The target is the MFP subunit of an RND-family efflux transporter from Prosthecochloris, or possibly one domain of it: MKYRTLCVVLALPLMLGACHPEQETSAPPEQEVVIAQVDGISEAVELPGDRMPGVAVPSDAVFRRGQLEGVQVVRGDGTVVIRWVRSGSAYDGMTEILSGIEQGEKVLFPYDLTVKEGYKAEQKQ

The starting antibody Fv, numbered sequentially along each chain, is: VH: QVQLQQPGAEVVKPGASVRLSCKASGYTFKFSSINWVKQRPGQGLEWIGNIIPGFGSTNHNEKFKSKATLTADTSSSTAYMQLSSLTSDDSAVYYCARYESKKYGLGYWGQGTTLTVSS VL: DVQMTQSPASLSVSVGETVTITCRASENIEESLAWYQQKQGKSPQLLVYAADNLEAGVPSRFSGSGSGTQYSLKINSLQSEDFGSYYCQHGTYKSITFGSGTKLEIK

Co-folded model of the target and the binder:
Amino acid sequence: MKYRTLCVVLALPLMLGACHPEQETSAPPEQEVVIAQVDGISEAVELPGDRMPGVAVPSDAVFRRGQLEGVQVVRGDGTVVIRWVRSGSAYDGMTEILSGIEQGEKVLFPYDLTVKEGYKAEQKQ
Amino acid sequence: QVQLQQPGAEVVKPGASVRLSCKASGYTFKFSSINWVKQRPGQGLEWIGNIIPGFGSTNHNEKFKSKATLTADTSSSTAYMQLSSLTSDDSAVYYCARYESKKYGLGYWGQGTTLTVSS
Amino acid sequence: DVQMTQSPASLSVSVGETVTITCRASENIEESLAWYQQKQGKSPQLLVYAADNLEAGVPSRFSGSGSGTQYSLKINSLQSEDFGSYYCQHGTYKSITFGSGTKLEIK
């Protein structure tokens, strides 16, 4: 009934290498790339100089998950990742991003929860 | 101040088509979806569909896909819904409303257009 | 397609009572839920968004709660101006589903 007794027996053949857990894994299987057709991809833009310095994205690019705010970033290879951000004021359909995004980075908008991390984004024709 | 302006009433005959309008102001029209909602007298709310004006992309409730055609004119900040082959079942109040992703919801509503389909 | 089951369909209550309206989704909607109030002859108005956030200008006697598939709107110390219809809604920018509504009437 001891929780580790059976596991020790099974583990011994695998641990002939001096109980070292570092073992070479086989090459991971090739991952299928899902291509998502998205409505919009926008570059984060620099705010005008007579306002606070920073970048902005379309307001509907910003989503809430619990207490966090995020955007869906499209990397240079087209891969989507979630980026957690701190947003500021909204102005004219744009939302200031105080941290988490640099000028010129690309984001999806509107936020699309069906587009998962690792998908490739292609803008609808 | 965000506003969505709709005509108060329309009276049309069965078998005709009608185009309902929703004029937006106080925000950047092309970046937010405009959603259309039907309410028959004494009944609940039914989502018809939406349009994202800057892209022209539309989404429909399947029930309304052949009934409603959604368009927008970004130069006039106006969304349109055309309802075809009208019957008495189409008599209802039709609202337009603006979706906000942070809210998962419709924060701004027009006053609604009362459509009466009458012989 | 997400289906929303709202209950009760109607309530007859007195001013000062506490009311709870519930909404159940057919699948986990991860708090993508809003509540609306509609007074007779008027447009719906957003009360609560993202399950538990009060819209600006809404009195604090309203509150939303829930997660997963189960959500509730609570009205403490009902006021005369609170009578009308209430709707829950699940939605994304691509698709919106309303609950069937709850008519709140004065006893």

Every structure and binding outcome here is computed, and none is measured.

Is the antibody predicted to bind better with VH Ile52→Gly + VH Tyr104→Arg? The isoleucine rests against target Asp39 and Pro110, and the tyrosine hydrogen-bonds to the backbone of target Arg64. No, predicted binding is worse, with no reliable placement on the target. Losing either large side chain could be responsible.

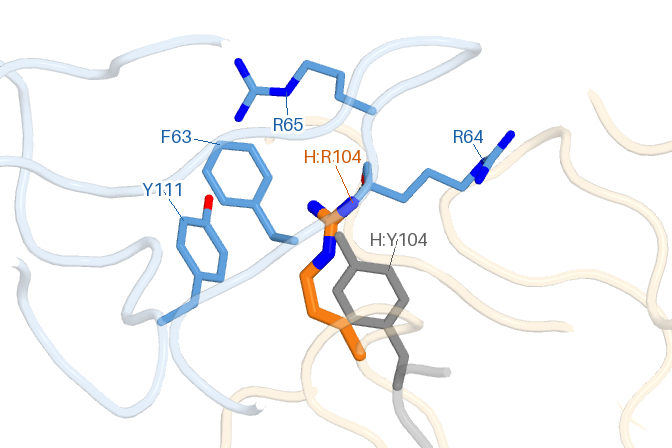
VH Tyr104→Arg, with the old side chain gray, the new one orange, and target Phe63, Arg64, Arg65 and Tyr111 blue. Dashes in these pictures mark polar contacts in a single prediction; the text follows the consensus of the predictions, so the two can differ.

Would you keep or cut VH Ser57→Ala + VH Tyr104→Phe, or be indifferent? The old residues hydrogen-bond to target Asp39 and the target Arg64 backbone, respectively. Cut: modelled binding worsens greatly, and the complex becomes uncertain. Each change deletes a hydroxyl, so at least one of those bonds probably matters.

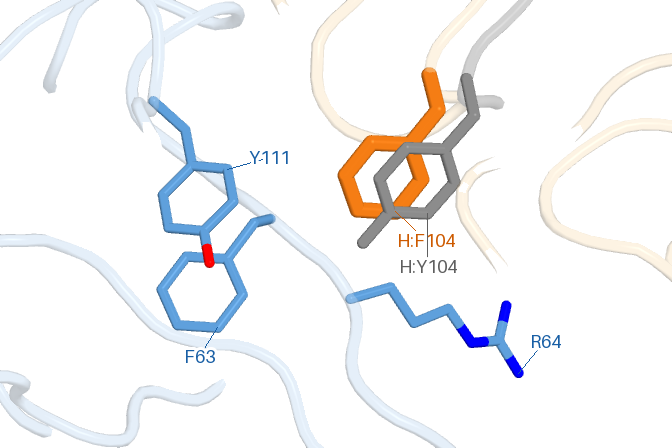
VH Tyr104→Phe beside target Phe63, Arg64 and Tyr111.

Which is predicted to bind more strongly, the starting design or VH Ile52→Leu + VH Phe55→Asn? The isoleucine touches target Asp39 and Pro110, while the phenylalanine covers target Asp39, Gly40 and Phe109. Neither: the predictions look equivalent, so the start stays. VH Leu52 adds target Phe109, and VH Asn55 trades the ring's packing for a bond to the target Asp39 backbone. A gain and a loss may cancel.

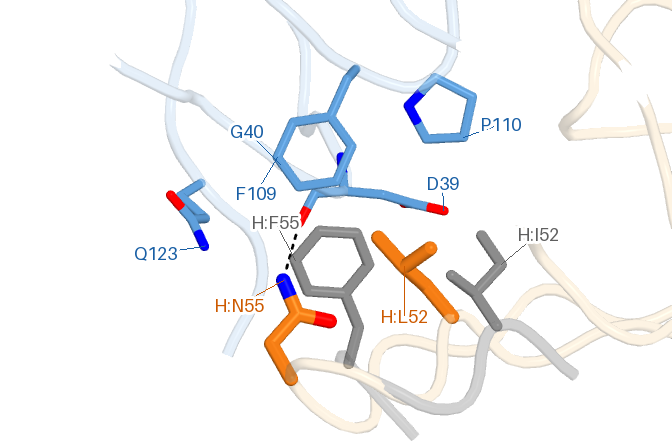
VH Ile52→Leu + VH Phe55→Asn among target Asp39, Gly40, Phe109 and Pro110.

How does VH Tyr99→Arg + VH Ser101→Lys compare in computed affinity? The tyrosine only grazes target Asp60, whereas the serine sits against it and makes hydrogen bonds. The variant is predicted to fall far short, with no dependable binding geometry. Positive charges might seem to suit an aspartate, but these long side chains may not fit.

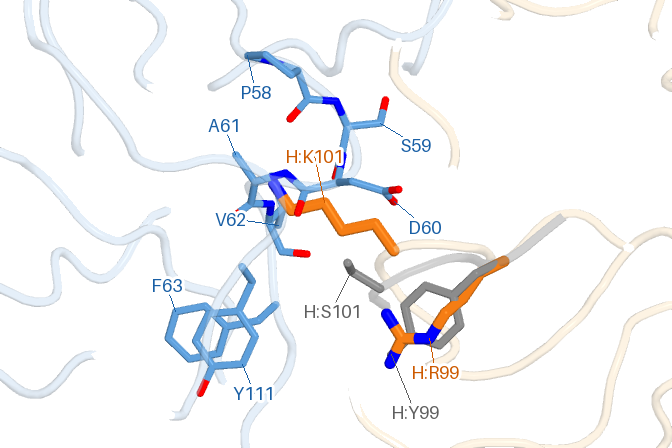
VH Tyr99→Arg + VH Ser101→Lys, overlaid on the earlier pose near target Asp60, Val62 and Tyr111.

Is modelled binding better with VH Phe31→Leu + VH Lys103→Tyr + VL Tyr93→Pro? The phenylalanine touches target Phe109, and the lysine has no steady partner. VL Tyr93 hydrogen-bonds to target Asp39 and lies along target Pro110, Tyr111 and Asp112. Yes, predicted binding is better, and all three changes carry forward. VH Leu31 meets target Gly93 and Phe109, VH Tyr103 remains unengaged, and VL Pro93 touches target Pro110 and Asp112. Target Asp39 now bonds to VH Asn59 and, through its backbone, to VH Ser57, while the VH Thr58 backbone reaches target Lys124. This rearrangement may explain the gain, though no single change can claim it.

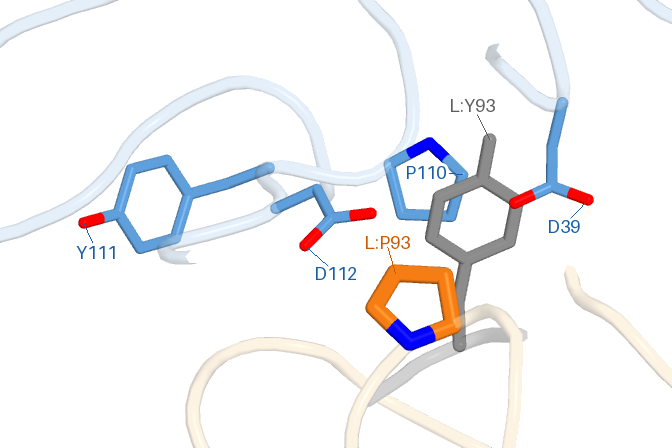
VL Tyr93→Pro near target Asp39, Pro110 and Asp112, with the old binder overlaid on the new pose.

What is your call on VH Ser101→His: keep, cut or indifferent? The serine holds target Asp60 through both backbone and side-chain hydrogen bonds. Cut: computed binding drops steeply, and no convincing complex forms. This lone change suggests that the site needs serine's small size, its hydroxyl, or both.

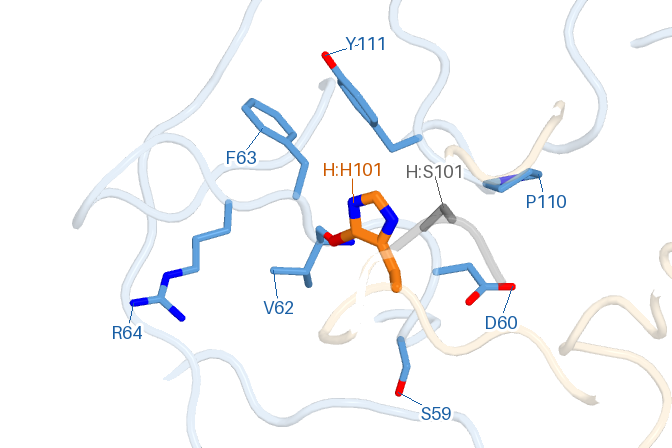
VH Ser101→His beside target Ser59, Asp60 and Val62.

Which ranks higher, the best design so far or the reversion VH Leu31→Phe + VL Pro93→Tyr? The leucine contacts target Gly93 and Phe109, and the proline contacts target Pro110 and Asp112. The best design so far is expected to bind more strongly. VH Phe31 keeps the same partners and VL Tyr93 regains target Asp39, but the backbone-mediated bonds at VH Ser57 and VH Thr58 disappear. These may be worth more than the tyrosine's bond.

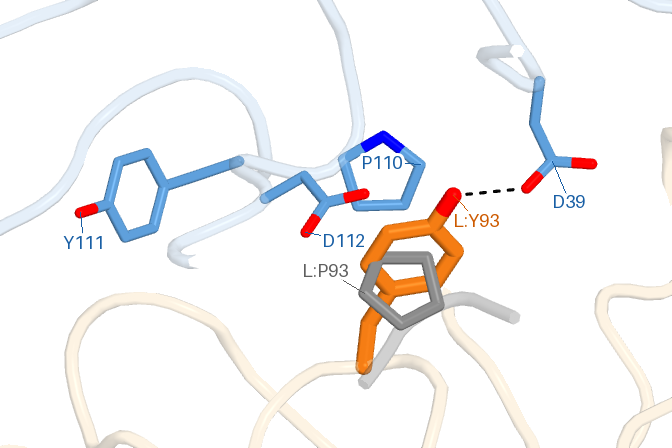
VL Pro93→Tyr beside target Asp39, Pro110, Tyr111 and Asp112.

How does VH Tyr99→Phe + VL Pro93→Tyr compare with the best design so far? The old tyrosine brushes target Asp60, and the proline rests on target Pro110 and Asp112. Predicted affinity falls far short. VH Phe99 still brushes its neighbour, while VL Tyr93 bonds to target Asp39, apparently displacing VH Asn59. The same backbone-mediated bonds vanish, though the missing VH hydroxyl may also contribute.

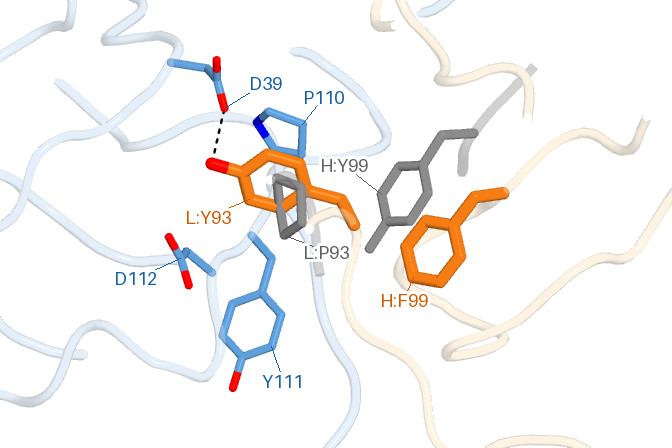
VH Tyr99→Phe + VL Pro93→Tyr, shown with target Asp39, Pro110 and Asp112.

Does VL Pro93→His alone improve on the proline's fit against target Pro110 and Asp112? No, modelled binding is far worse. Histidine keeps both contacts and adds bonds to target Asp39 and the target Tyr111 backbone, yet VH Ser57, Thr58 and Asn59 lose their recently acquired bonds. A residue can apparently gain contacts while disrupting a better network nearby.

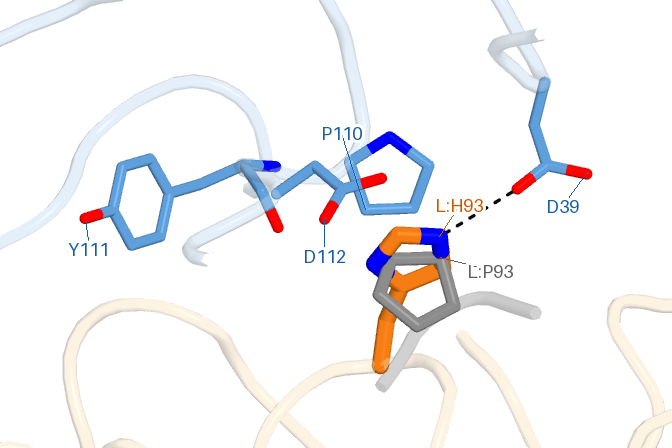
VL Pro93→His beside target Asp39, Pro110, Tyr111 and Asp112.

Should VH Tyr99→Glu + VH Ser101→Pro + VL Lys94→Tyr be kept, cut or shrugged off? The tyrosine skims target Asp60 and the serine grips it. The lysine forms a salt bridge with target Asp112 and bonds to the target Gln37 backbone. Cut: predicted binding is much weaker, and the placement is unresolved. Proline lacks both a hydroxyl and a backbone donor, glutamate may repel the aspartate, and tyrosine cannot make the salt bridge. Any of these could hurt.

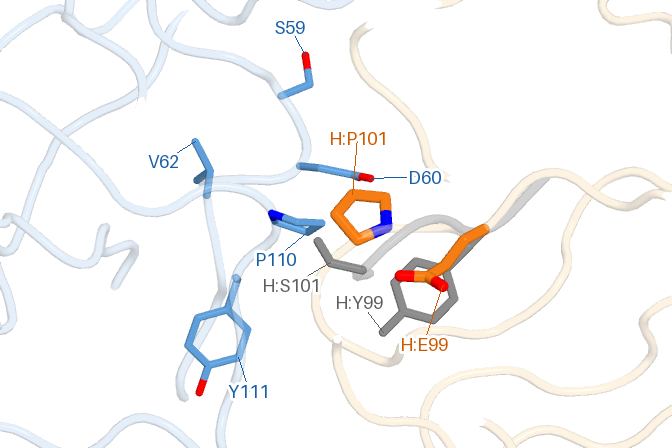
VH Tyr99→Glu + VH Ser101→Pro, overlaid on the earlier pose near target Ser59, Asp60 and Val62.

Which is expected to bind more tightly, VH Leu31→Val + VH Ser57→Lys + VL Pro93→Gln or the best design so far? On the target, the leucine meets Gly93 and Phe109, the serine the Asp39 backbone, and the proline Pro110 and Asp112. The prediction strongly favors the best design so far. The variant has no trustworthy pose, so crowding around target Asp39 is only a guess.

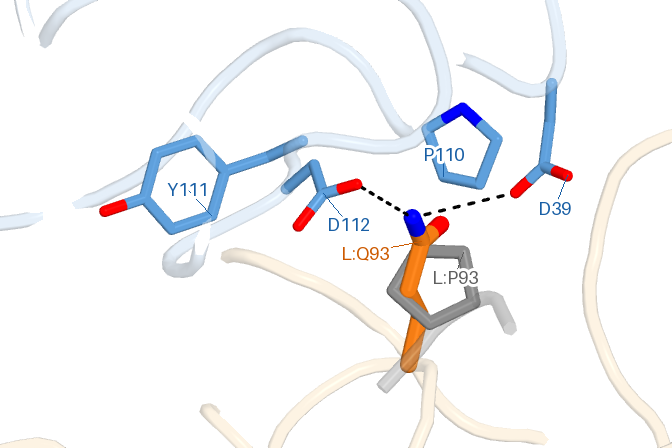
VL Pro93→Gln near target Asp39, Pro110 and Asp112.

Where does VH Ser57→Arg + VH Tyr104→Arg stand in predicted affinity? The serine bonds to the target Asp39 backbone, and the tyrosine now lies against target Tyr111 and Leu113. The variant falls far below the best design so far in the computation, without a settled orientation. Arginine may be too long for the first site or too polar for the second.

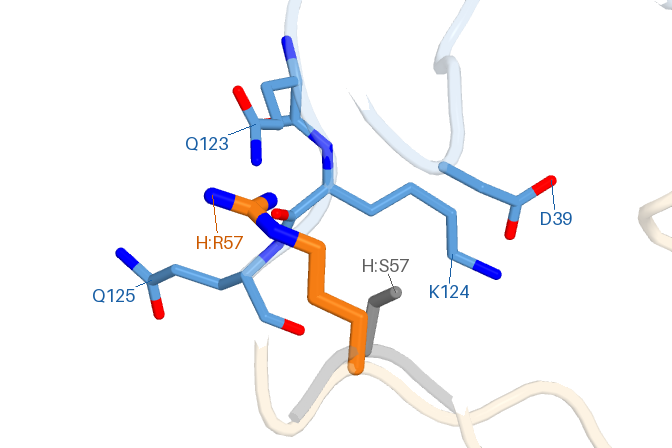
VH Ser57→Arg, overlaid on the earlier pose near target Asp39, Gln123 and Lys124.

Is VH Leu31→Lys + VH Ile52→Leu + VL Pro93→Phe expected to bind better? The outgoing residues touch target Gly93 and Phe109, Asp39 and Pro110, and Pro110 and Asp112, respectively. No, it is predicted to be far worse, and its contacts cannot be read reliably. A charge beside target Phe109 and another bulky ring at VL 93 are both plausible causes.

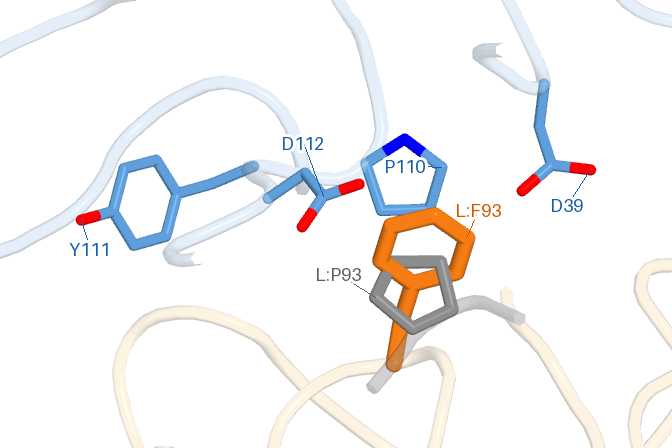
VL Pro93→Phe near target Asp39, Pro110 and Asp112.

Is VH Thr58→Gln + VH Glu100→Gln one to keep, one to cut, or neither? The threonine's backbone bonds to target Lys124, and the glutamate lightly touches target Asp60. Keep: predicted binding improves, and both changes carry forward. Those contacts persist, and VH Thr28 settles against target Asp92, which explains little. Removing a negative charge near target Asp60 may help, but the two changes are not tested separately.

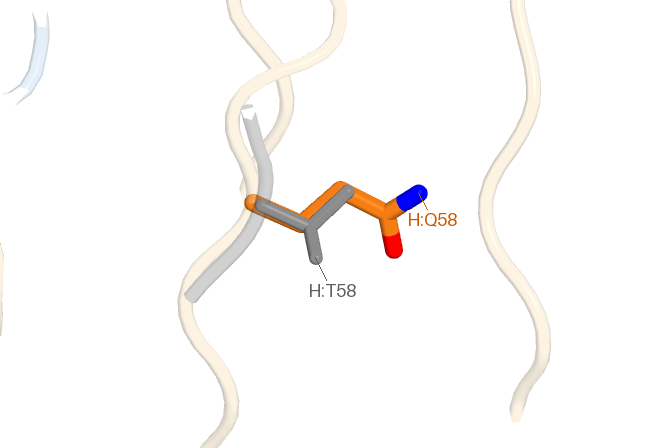
VH Thr58→Gln, with no target residue close enough to be drawn.

How would you rank VH Tyr104→Gln + VL Ser32→Glu against the best design so far? The tyrosine leans on target Tyr111 and Leu113, and the serine just reaches that leucine. The best design so far is modelled as much stronger, and the variant finds no clear position. Lost aromatic packing or a new charge beside a hydrophobic residue could account for this.

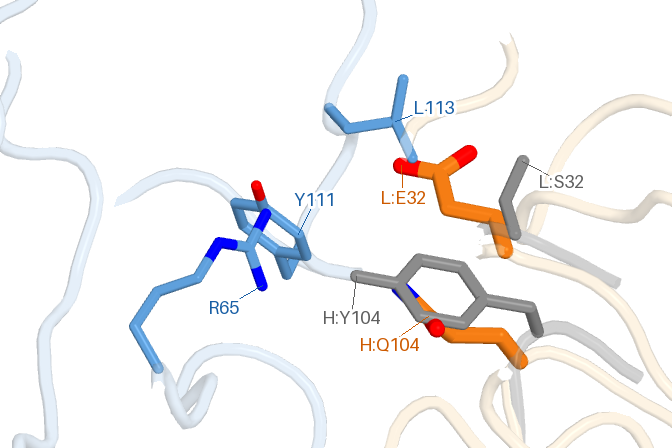
VH Tyr104→Gln + VL Ser32→Glu, overlaid on the earlier pose near target Arg65, Tyr111 and Leu113.

How does the modelled affinity of VH Leu31→Phe + VH Tyr104→Phe compare? The leucine sits on target Gly93 and Phe109, and the tyrosine on target Tyr111 and Leu113. The prediction closely matches the best design so far, and neither change is kept. VH Phe31 adds target Pro58 and Met94, VH Phe104 retains both partners, and VH Ser101 loses some packing on target Asp60. The ring at VH 104 now seems sufficient without its hydroxyl.

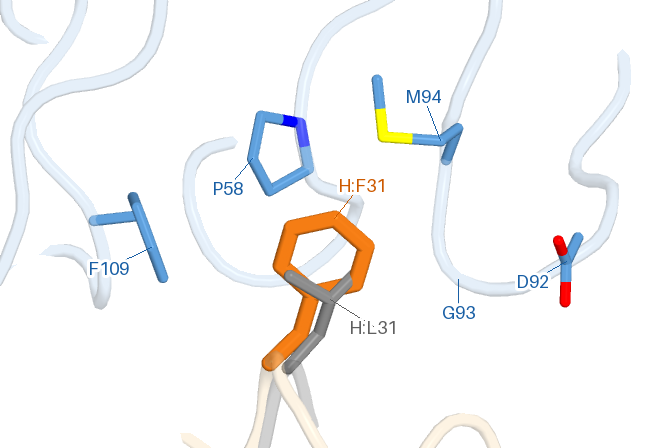
VH Leu31→Phe among target Pro58, Gly93, Met94 and Phe109.

Is the antibody expected to bind better with VH Ile52→Leu alone, replacing the side chain against target Asp39 and Pro110? Yes, predicted binding is better, and the change stays. Leucine keeps target Asp39 and exchanges Pro110 for Phe109, while VH Phe55 gains target Gln123. Branching farther from the backbone probably suits the target's ring. Accompanying changes may have masked this benefit in the earlier leucine variants.

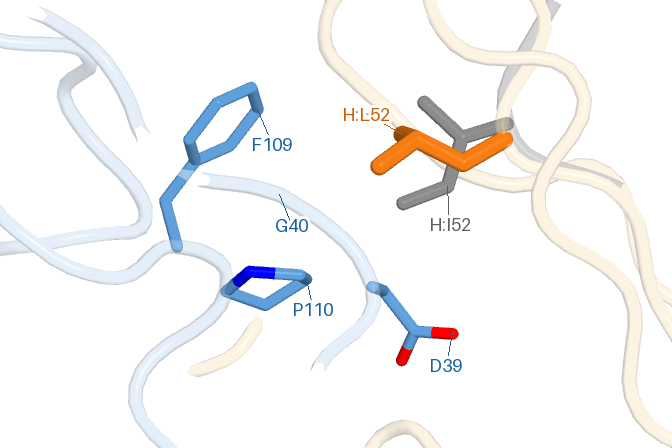
VH Ile52→Leu beside target Asp39, Gly40, Phe109 and Pro110.

The best design overall, predicted to bind far better than the start, carries VH Phe31→Leu + VH Ile52→Leu + VH Thr58→Gln + VH Glu100→Gln + VH Lys103→Tyr + VL Tyr93→Pro: VH: QVQLQQPGAEVVKPGASVRLSCKASGYTFKLSSINWVKQRPGQGLEWIGNILPGFGSQNHNEKFKSKATLTADTSSSTAYMQLSSLTSDDSAVYYCARYQSKYYGLGYWGQGTTLTVSS VL: DVQMTQSPASLSVSVGETVTITCRASENIEESLAWYQQKQGKSPQLLVYAADNLEAGVPSRFSGSGSGTQYSLKINSLQSEDFGSYYCQHGTPKSITFGSGTKLEIK

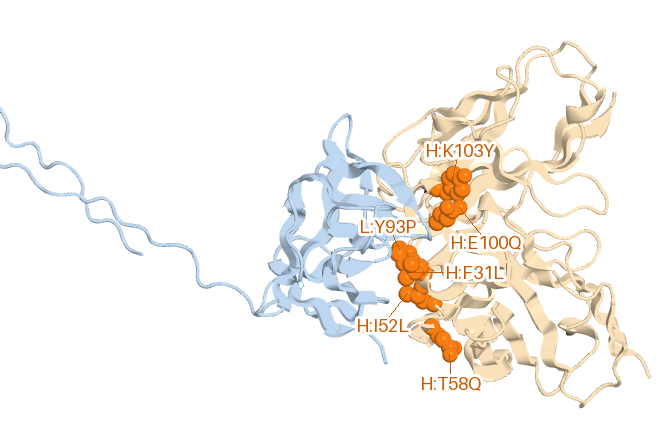
The final complex, with the target pale blue, the binder pale orange, and side chains that differ from the start as orange spheres.

The predictions favor hydrophobic side chains around target Phe109: leucine at VH 52, phenylalanine at VH 55, and leucine or phenylalanine at VH 31. They also favor an aromatic ring at VH 104 against target Tyr111 and Leu113. The target's aspartates appear to want compact hydrogen-bonding partners, with VH Ser101 at Asp60 and VH Ser57 and Asn59 at Asp39. Proline at VL 93 seems to leave room for the latter network. VL Lys94 and VL Glu30 supply modelled salt bridges to target Asp112 and Lys116, though neither is tested alone, and the glutamines at VH 58 and 100 are supported only as a pair.

The clearest substitutions to avoid are histidine at VH 101 and at VL 93. Combined changes also argue against other bulky residues at those sites, long positive side chains at VH 57, and loss of the ring at VH 104. On this target, the predictions seem to reward close fit and intact backbone hydrogen bonds over simply adding contacts or opposite charges.